# Side-chain changes in a minibinder against guanine deaminase

The target is a guanine deaminase from Gammaproteobacteria, and its site poses a problem of mixed chemistry. Aliphatic side chains on a helix lie beside a glycine-rich loop that offers mostly backbone, with histidines and acidic residues nearby. A binder, here a helical protein of 63 residues, has to cover the nonpolar surface while accommodating the polar groups.

Target sequence: MHAQFLQQAIDLAIKNVHTGNGGPFGAVICQDNKVIAACSNIVTCSNDPTAHAEITAIRTACKHLNNFQLTDCTLYSSCEPCPMCLGAIYWARLEQVYFACNHLDAAQAGFDDSFIYNEIAVAPEKRTINMQHLEIRNVHEIT

Starting binder sequence: SAALAILKIILKNAKLMYEKGRPMSKAEQRRARREIARYTSARTARELVDMMVRLFRQGKLPR

The two are predicted to dock like this:
């Protein structure tokens, strides 16, 4: 049963090359062995850099169930989720995840998820993006 | 599976284009088509490779 739904995610990824809607990535979410979301990357057509297949599938499944938690659902992704999608998976409370291509299959070109994992692991002030804690003072305390 | 093998070839060549900052050369396209054609028809292989190149040139092939 899992192999069938993972295969569907792979097929969505390949089909998405022909649509031009986004990158070659697909995701399927199931509840009780029924597909409730079958989505592709739509970054390009939506101008939404967060619209990975996994994010789109989570949003679709939540809307379908009218619930912000997917506690009894399984995600099938054509590729290992990136750090953004991994965080979304945890926030959605998905029960389990299966993926086909791993991050090494996607990462060899040097633009990869490992940069983001390294950035998460360091303090905000050490990150490449300028990121600062700003203390907000009570204006009545200024003389 | 055949689909998984095709997907891996697509990902490899998309990454190659981004790494080099250019579309696949004609030789690279022929190689990709041969690899994909191991798992599907020659027509499907050509269509996939041609579309990947077209999308990359148009700036429409995201990561």
């Amino acid at each position: 049963m899992h192999a069938q739904f993972l295969q569907q995610a792979i097929d969505l990824a390949i089909k998405n090359v022909h649509t031009g809607n986004g990158g070659p990535f697909g995701a399927v979410i199931c509840q009780d062995n029924k597909v409730i979301a079958a989505c592709s990357n739509i970054v390009t057509c939506s101008n939404d850099p967060t619209a990975h297949a996994e994010i789109t599938a989570i949003r679709t499944a939540c809307k379908h169930l009218n619930n912000f938690q997917l506690t009894d659902c399984t995600l099938y992704s054509s590729c290992e989720p990136c750090p953004m999608c991994l965080g979304a998976i945890y926030w959605a409370r998905l029960e389990q995840v299966y993926f086909a291509c791993n991050h090494l299959d996607a990462a060899q070109a040097g633009f990869d998820d490992s940069f983001i994992y390294n950035e998460i692991a360091v303090a905000p002030e050490k990150r490449t993006i300028n990121m600062q804690h700003l203390e907000i003072r009570n204006v009545h305390e200024i003389t | 599976s055949a689909a998984l093998a095709i997907l891996k070839i697509i990902l490899k060549n998309a990454k190659l284009m981004y790494e080099k900052g250019r579309p696949m050369s004609k030789a690279e396209q022929r190689r990709a088509r041969r690899e994909i054609a191991r798992y599907t028809s020659a027509r499907t292989a050509r269509e996939l490779v041609d579309m990947m190149v077209r999308l990359f040139r148009q700036g429409k092939l995201p990561r």

All structures are modelled, and every effect comes from comparing predicted interfaces, with nothing measured. Each design makes one change to the reference, the best binder up to that point.

At the start, the binder's first helix lies against target residues including Ile10, Ile14, Phe25 and Cys101. Its third helix meets target Ile14, Val17, His18 and Gly20, and its C-terminal tail reaches target Gly22, Gly23, Val43, Thr44 and Asp113.

## Ala3 to Pro

Changing binder Ala3 to Pro is predicted to be neutral. Near the start of the first helix, alanine only grazes target Gln7, Ile10, Asp11 and Ile14, whereas proline rests against Gln7. Proline is often tolerated in a helix's first turn, where its missing amide hydrogen costs little. The starting design remains the reference.

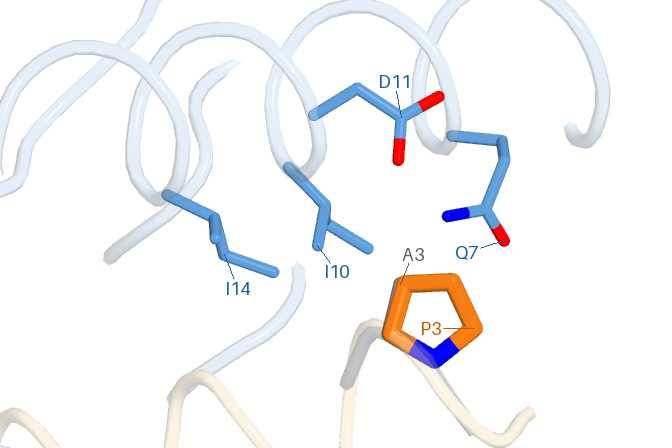
Binder Ala3 to Pro beside target Gln7, Ile10, Asp11 and Ile14, with the old side chain in gray, the new in orange and target residues in blue. Dashes in these pictures mark polar contacts in a single prediction; the text follows the consensus of the predictions, so the two can differ.

## Ile6 to Thr

With binder Ile6 changed to Thr, computed binding stays about level. Both side chains contact target Ile14 from the first helix. Threonine retains a β-branch and a methyl group, which may be all this contact needs. The reference keeps Ile6.

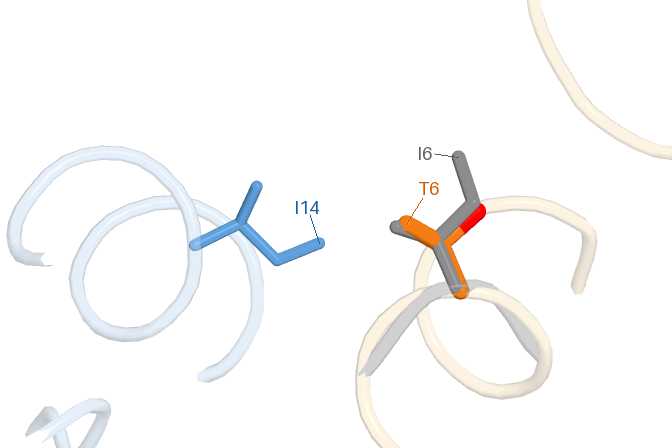
Binder Ile6 to Thr, with target Ile14.

## Leu4 to Phe

Binder Leu4 to Phe gives a poorer predicted binder. Leucine, in the first helix, lies against target Ile10. The ring keeps that contact and extends to target Ala100 and Cys101, but binder Lys8 loses its contact with Cys101. The added bulk may displace a neighbor, so the wider reach brings no benefit. Leu4 stays.

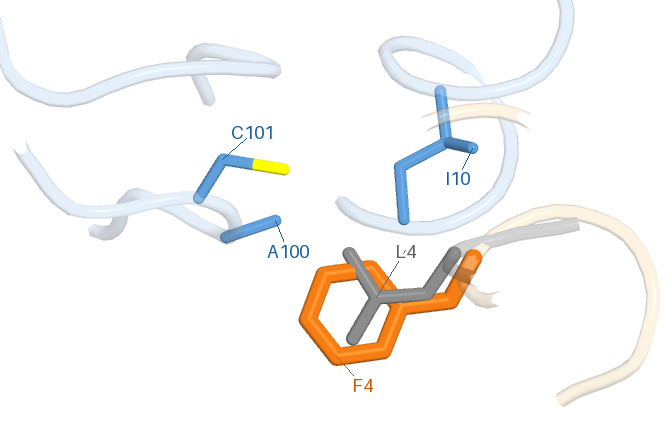
Binder Leu4 to Phe, with target Ile10, Ala100 and Cys101.

## Glu19 to Ser

Binder Glu19 to Ser leaves computed binding essentially unchanged. Neither residue makes a lasting contact with the target from this part of the first helix, so the lost charge probably has little bearing on the interface. The change is not carried forward.

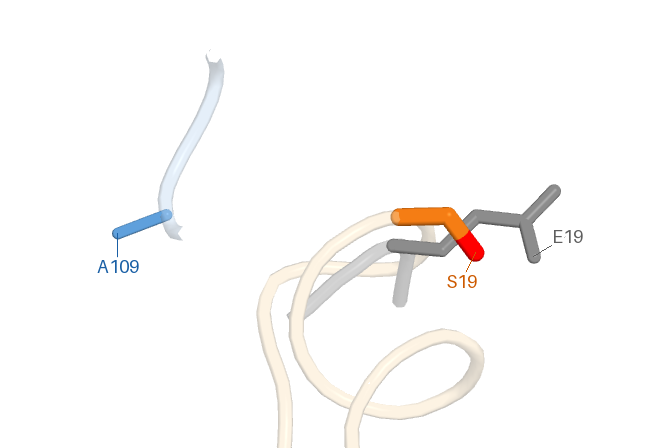
Binder Glu19 to Ser, with target Ala109.

## Leu48 to Gln

Computed binding goes down sharply when binder Leu48 is changed to Gln. From the third helix, leucine covers target Ile14, Val17 and His18. Glutamine only brushes them, and binder Leu55 also loses target Gly20. A polar amide is likely a poor match for this largely nonpolar patch, and the effect appears to spread along the helix. Leu48 is retained.

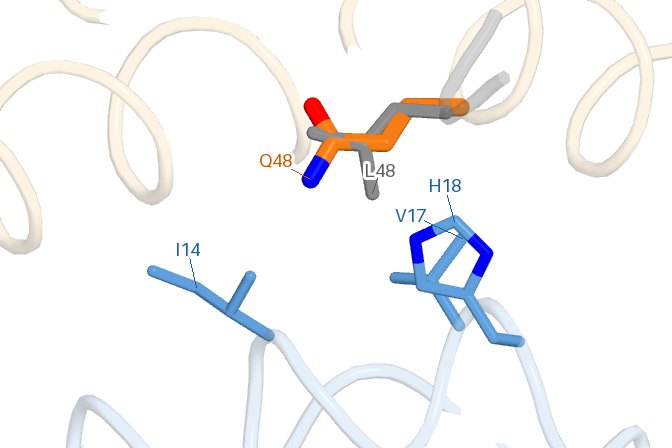
Binder Leu48 to Gln, with target Ile14, Val17 and His18.

## Leu7 to Phe

Binder Leu7 to Phe is predicted to be strongly deleterious. This first-helix leucine sits among target Ile10, Ala13, Ile14 and Cys101. Phenylalanine contacts the same residues plus Ser78 and Cys79, while binder Leu48 loses target Ile14. The pocket seems already well filled by leucine, and a rigid ring may push the adjoining helix out of position. The reference is unchanged.

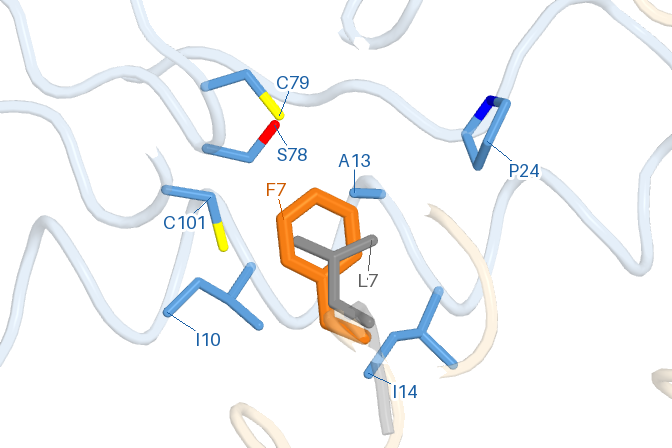
Binder Leu7 to Phe, with target Ile10, Ala13, Ile14, Pro24, Ser78, Cys79 and Cys101.

## Leu11 to Phe

Changing binder Leu11 to Phe lowers computed binding. One turn beyond Leu7, this leucine contacts target Phe25 and Cys101, and the ring adds Pro24, Cys79, Asp105 and Ala106. The binder's tail also rearranges: Arg63 gains contacts with target Phe25, Asn41 and His52, while Lys60 loses a backbone hydrogen bond with target Thr44. Crowding is a possible cause, but the contacts do not clearly explain the decline. Leu11 stays.

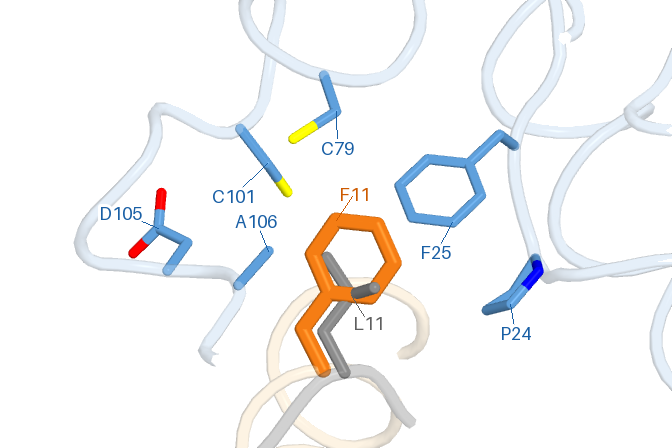
Binder Leu11 to Phe, with target Pro24, Phe25, Cys79, Cys101, Asp105 and Ala106.

## Lys8 to Tyr

The predicted effect of binder Lys8 to Tyr is neutral. Both residues reach from the first helix to target Cys101 and Asp105, and tyrosine adds a hydrogen bond to Asp105. That bond may simply compensate for removing a positive charge from beside the carboxylate. Lys8 remains in the reference.

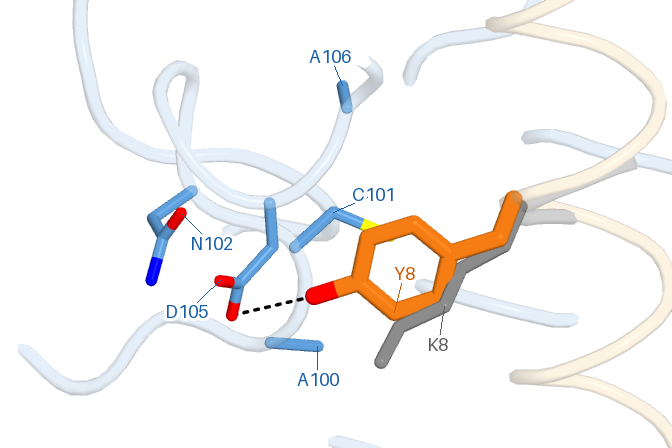
Binder Lys8 to Tyr, with target Ala100, Cys101, Asn102, Asp105 and Ala106.

## Ile6 to Val

Binder Ile6 to Val yields neither a better nor a poorer predicted binder. The shorter side chain still meets target Ile14, and binder Met51 picks up a contact with target His18. Together with the threonine result, this suggests that any of these β-branched residues suffices here. Ile6 is kept.

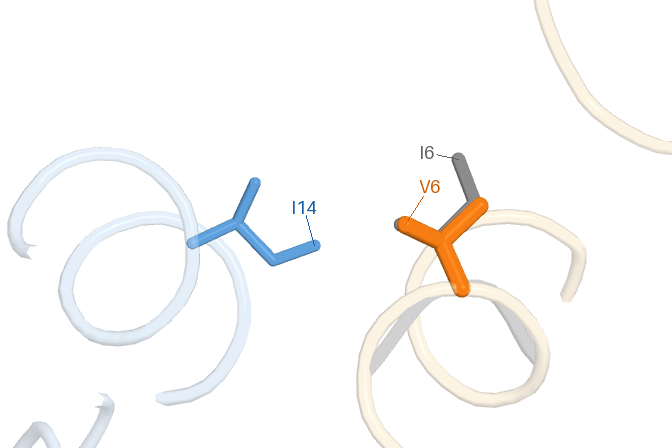
Binder Ile6 to Val, with target Ile14.

## Arg63 to His

Computed binding holds about steady when binder Arg63 is changed to His. The C-terminal arginine forms a salt bridge with target Asp113, whereas histidine has no persistent contact. The bridge evidently adds little in this reference, perhaps because water competes for charges at a mobile chain end. The starting design is still the reference.

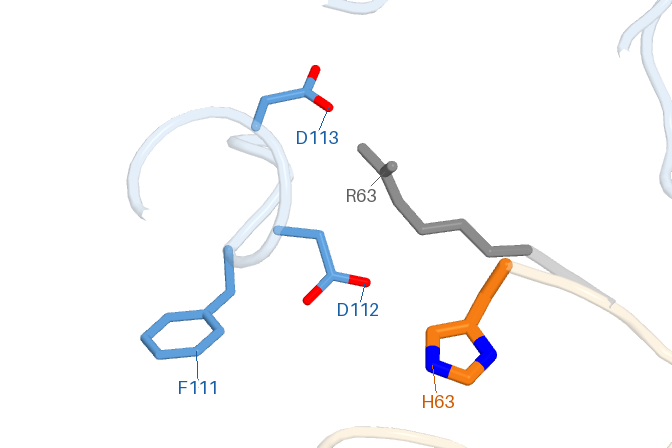
Binder Arg63 to His, with target Phe111, Asp112 and Asp113.

## Met51 to Ala

Binder Met51 to Ala is predicted to be beneficial. In the third helix, methionine contacts target Val17, while alanine contacts both Val17 and His18. A smaller side chain that touches more of the target suggests that the two helices can now approach more closely. Alanine also favors helical structure. This design becomes the reference.

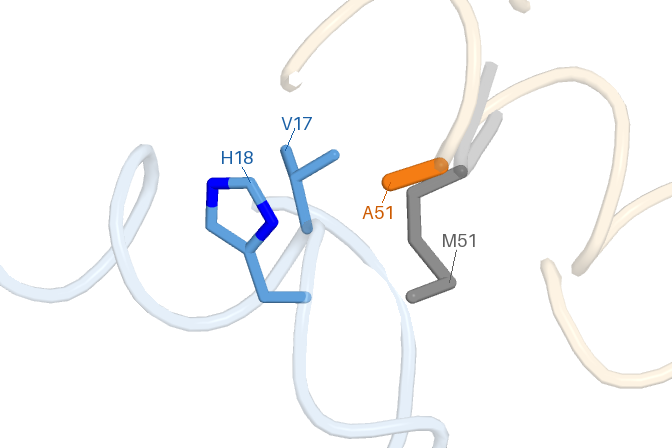
Binder Met51 to Ala, with target Val17 and His18.

## Arg63 to Tyr

Changing binder Arg63 to Tyr makes a poorer predicted binder. In the new reference, arginine lies against target Phe25 and Ala109 and has a backbone hydrogen bond with Asn41. Tyrosine preserves the packing but loses the bond. Histidine was tolerated when the tail made different contacts, so the value of arginine may depend on how the tail is seated. Arg63 is retained.

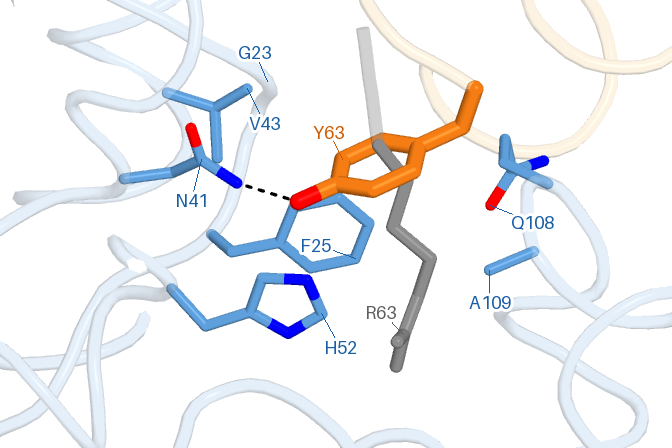
Binder Arg63 to Tyr, with target Gly23, Phe25, Asn41, Val43, His52, Gln108 and Ala109.

## Ala51 to Val

Binder Ala51 to Val sends computed binding steeply down. Valine keeps target Val17 but loses His18, and binder Ile10 and Leu48 both lose target Ile14. Space here appears tight. The original methionine could presumably bend aside, whereas valine carries its bulk next to the backbone and may wedge the helices apart. Ala51 stays.

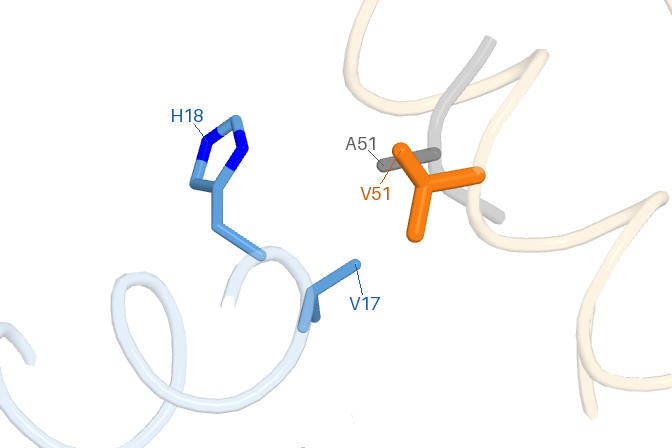
Binder Ala51 to Val, with target Val17 and His18.

## Leu48 to Ala

Binder Leu48 to Ala is predicted to be deleterious. Where leucine covers target Ile14, Val17 and His18, alanine no longer reaches Ile14 and only skims the other two. Since glutamine also fared badly, the position seems to need both size and nonpolar character, unlike position 51 one turn away. The reference keeps Leu48.

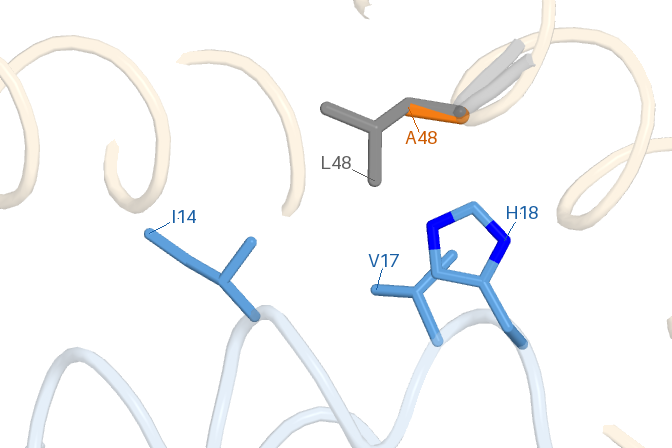
Binder Leu48 to Ala, with target Ile14, Val17 and His18.

## Pro62 to Ile

Computed binding goes up when binder Pro62 is changed to Ile. In the tail, proline rests on target Gly22, Gly23 and Val43. Isoleucine contacts Val43 and Thr44 and forms a hydrogen bond between its own backbone and that of Gly23. Replacing proline supplies an amide hydrogen and frees the chain, which plausibly suits a loop with exposed backbone.

Binder Leu61 also gains target Pro24, and Arg63 gains target Cys82 and a backbone hydrogen bond with His52. In exchange, binder Leu4 loses target Ala100, Ala51 loses target His18, and Lys60 loses its backbone hydrogen bond with target Thr44. The new reference carries Ala51 and Ile62.

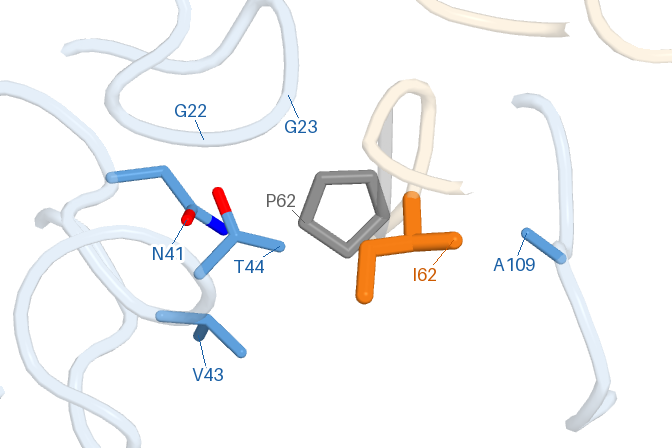
Binder Pro62 to Ile, with target Gly22, Gly23, Asn41, Val43, Thr44 and Ala109.

## Thr44 to Val

Binder Thr44 to Val produces a better predicted binder. This third-helix threonine has no stable target contact, and valine, with a methyl in place of the hydroxyl, only grazes target His18. Along the same helix, however, Glu47 gains a hydrogen bond to target His18, Ala51 regains His18, and Leu55 reaches target Gly22. Binder Ile10 and Leu48 lose target Val17, and Leu61 loses target Pro24. The benefit is probably indirect, arising from a shift in how the helix sits. Val44 joins Ala51 and Ile62 in the reference.

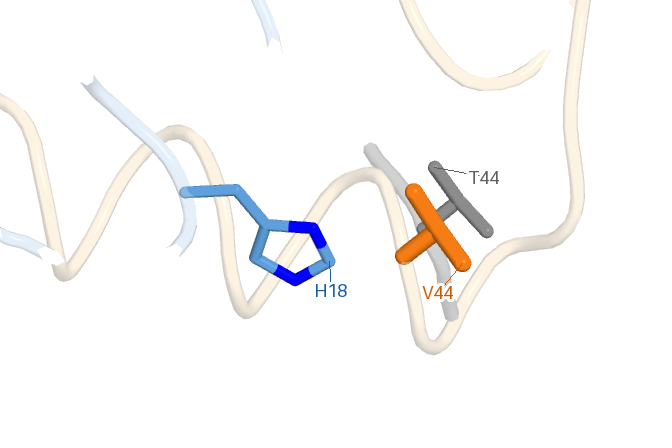
Binder Thr44 to Val, with target His18.

## Lys26 to Pro

Binder Lys26 to Pro is predicted to be neutral. The position lies in the second helix, and neither residue engages the target. Binder Leu11 loses its contact with target Ala106 at no evident cost. The change is not adopted.

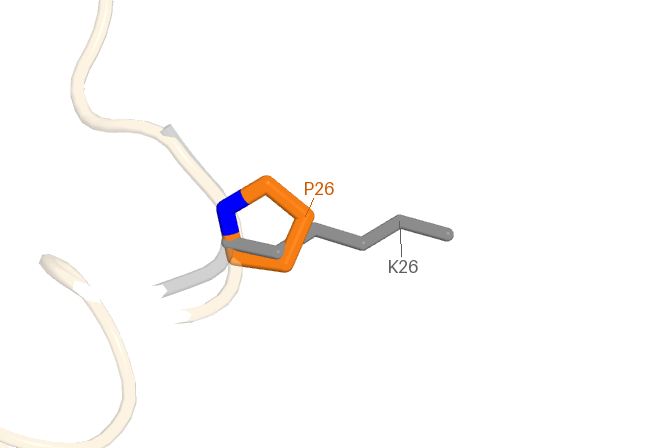
Binder Lys26 to Pro, with no target residue near enough to be drawn.

## Glu47 to His

With binder Glu47 changed to His, computed binding goes down. Glutamate hydrogen-bonds to target His18 from the third helix, whereas histidine makes only glancing contact. A flexible carboxylate is probably better placed to accept a hydrogen bond from the target's imidazole than a second ring is. Glu47 stays.

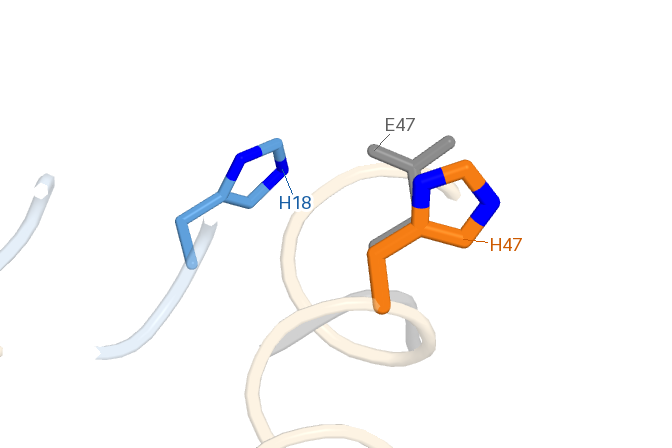
Binder Glu47 to His, with target His18.

## The final design

The best design combines Met51 to Ala, Pro62 to Ile and Thr44 to Val. It is a far better predicted binder than the start, and its interface is modelled with confidence.

Final binder sequence: SAALAILKIILKNAKLMYEKGRPMSKAEQRRARREIARYTSARVARELVDAMVRLFRQGKLIR

In this model, binder Arg63 lies against target Phe25, His52 and Cys82, forms salt bridges with Glu54 and Asp113, and hydrogen-bonds to Gln108 and the backbone of Glu80. Binder Ile62 rests on target Thr44, but its earlier bond to Gly23 is not evident, so the details of the tail are uncertain.

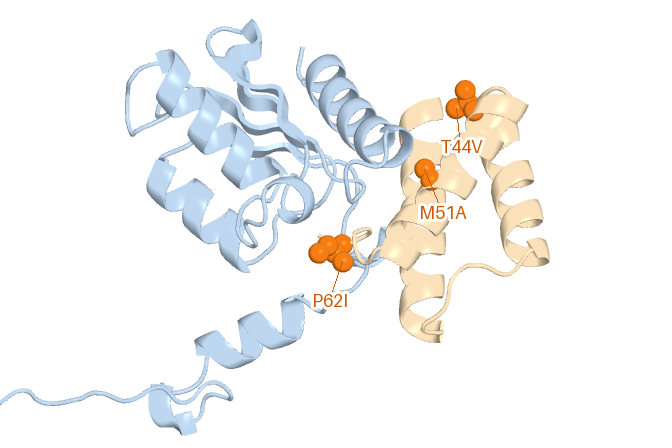
The final complex, with the target in pale blue, the binder in pale orange and the side chains that differ from the start as orange spheres.

## What the target wants from a binder

The predictions favor aliphatic side chains of the right size on the nonpolar surface spanning target Ile10, Ile14, Val17, Phe25 and Cys101. Leucines at binder positions 4, 7, 11 and 48 carry this part of the interface. Position 51 does best with alanine, facing target Val17 and His18, while valine at 44 and a hydrogen-bonding glutamate at 47 suit the surroundings of His18. In the tail, isoleucine is preferred to proline at 62, and arginine is worth keeping at 63 near the target's acidic residues. Binder positions 3, 6, 8, 19 and 26 tolerate the changes tried.

The predictions argue against phenylalanine at binder positions 4, 7 and 11, even though it touches more of the target, and especially at 7. They also disfavor a polar or very small side chain at 48, a β-branched valine at 51, histidine at 47 and tyrosine at 63.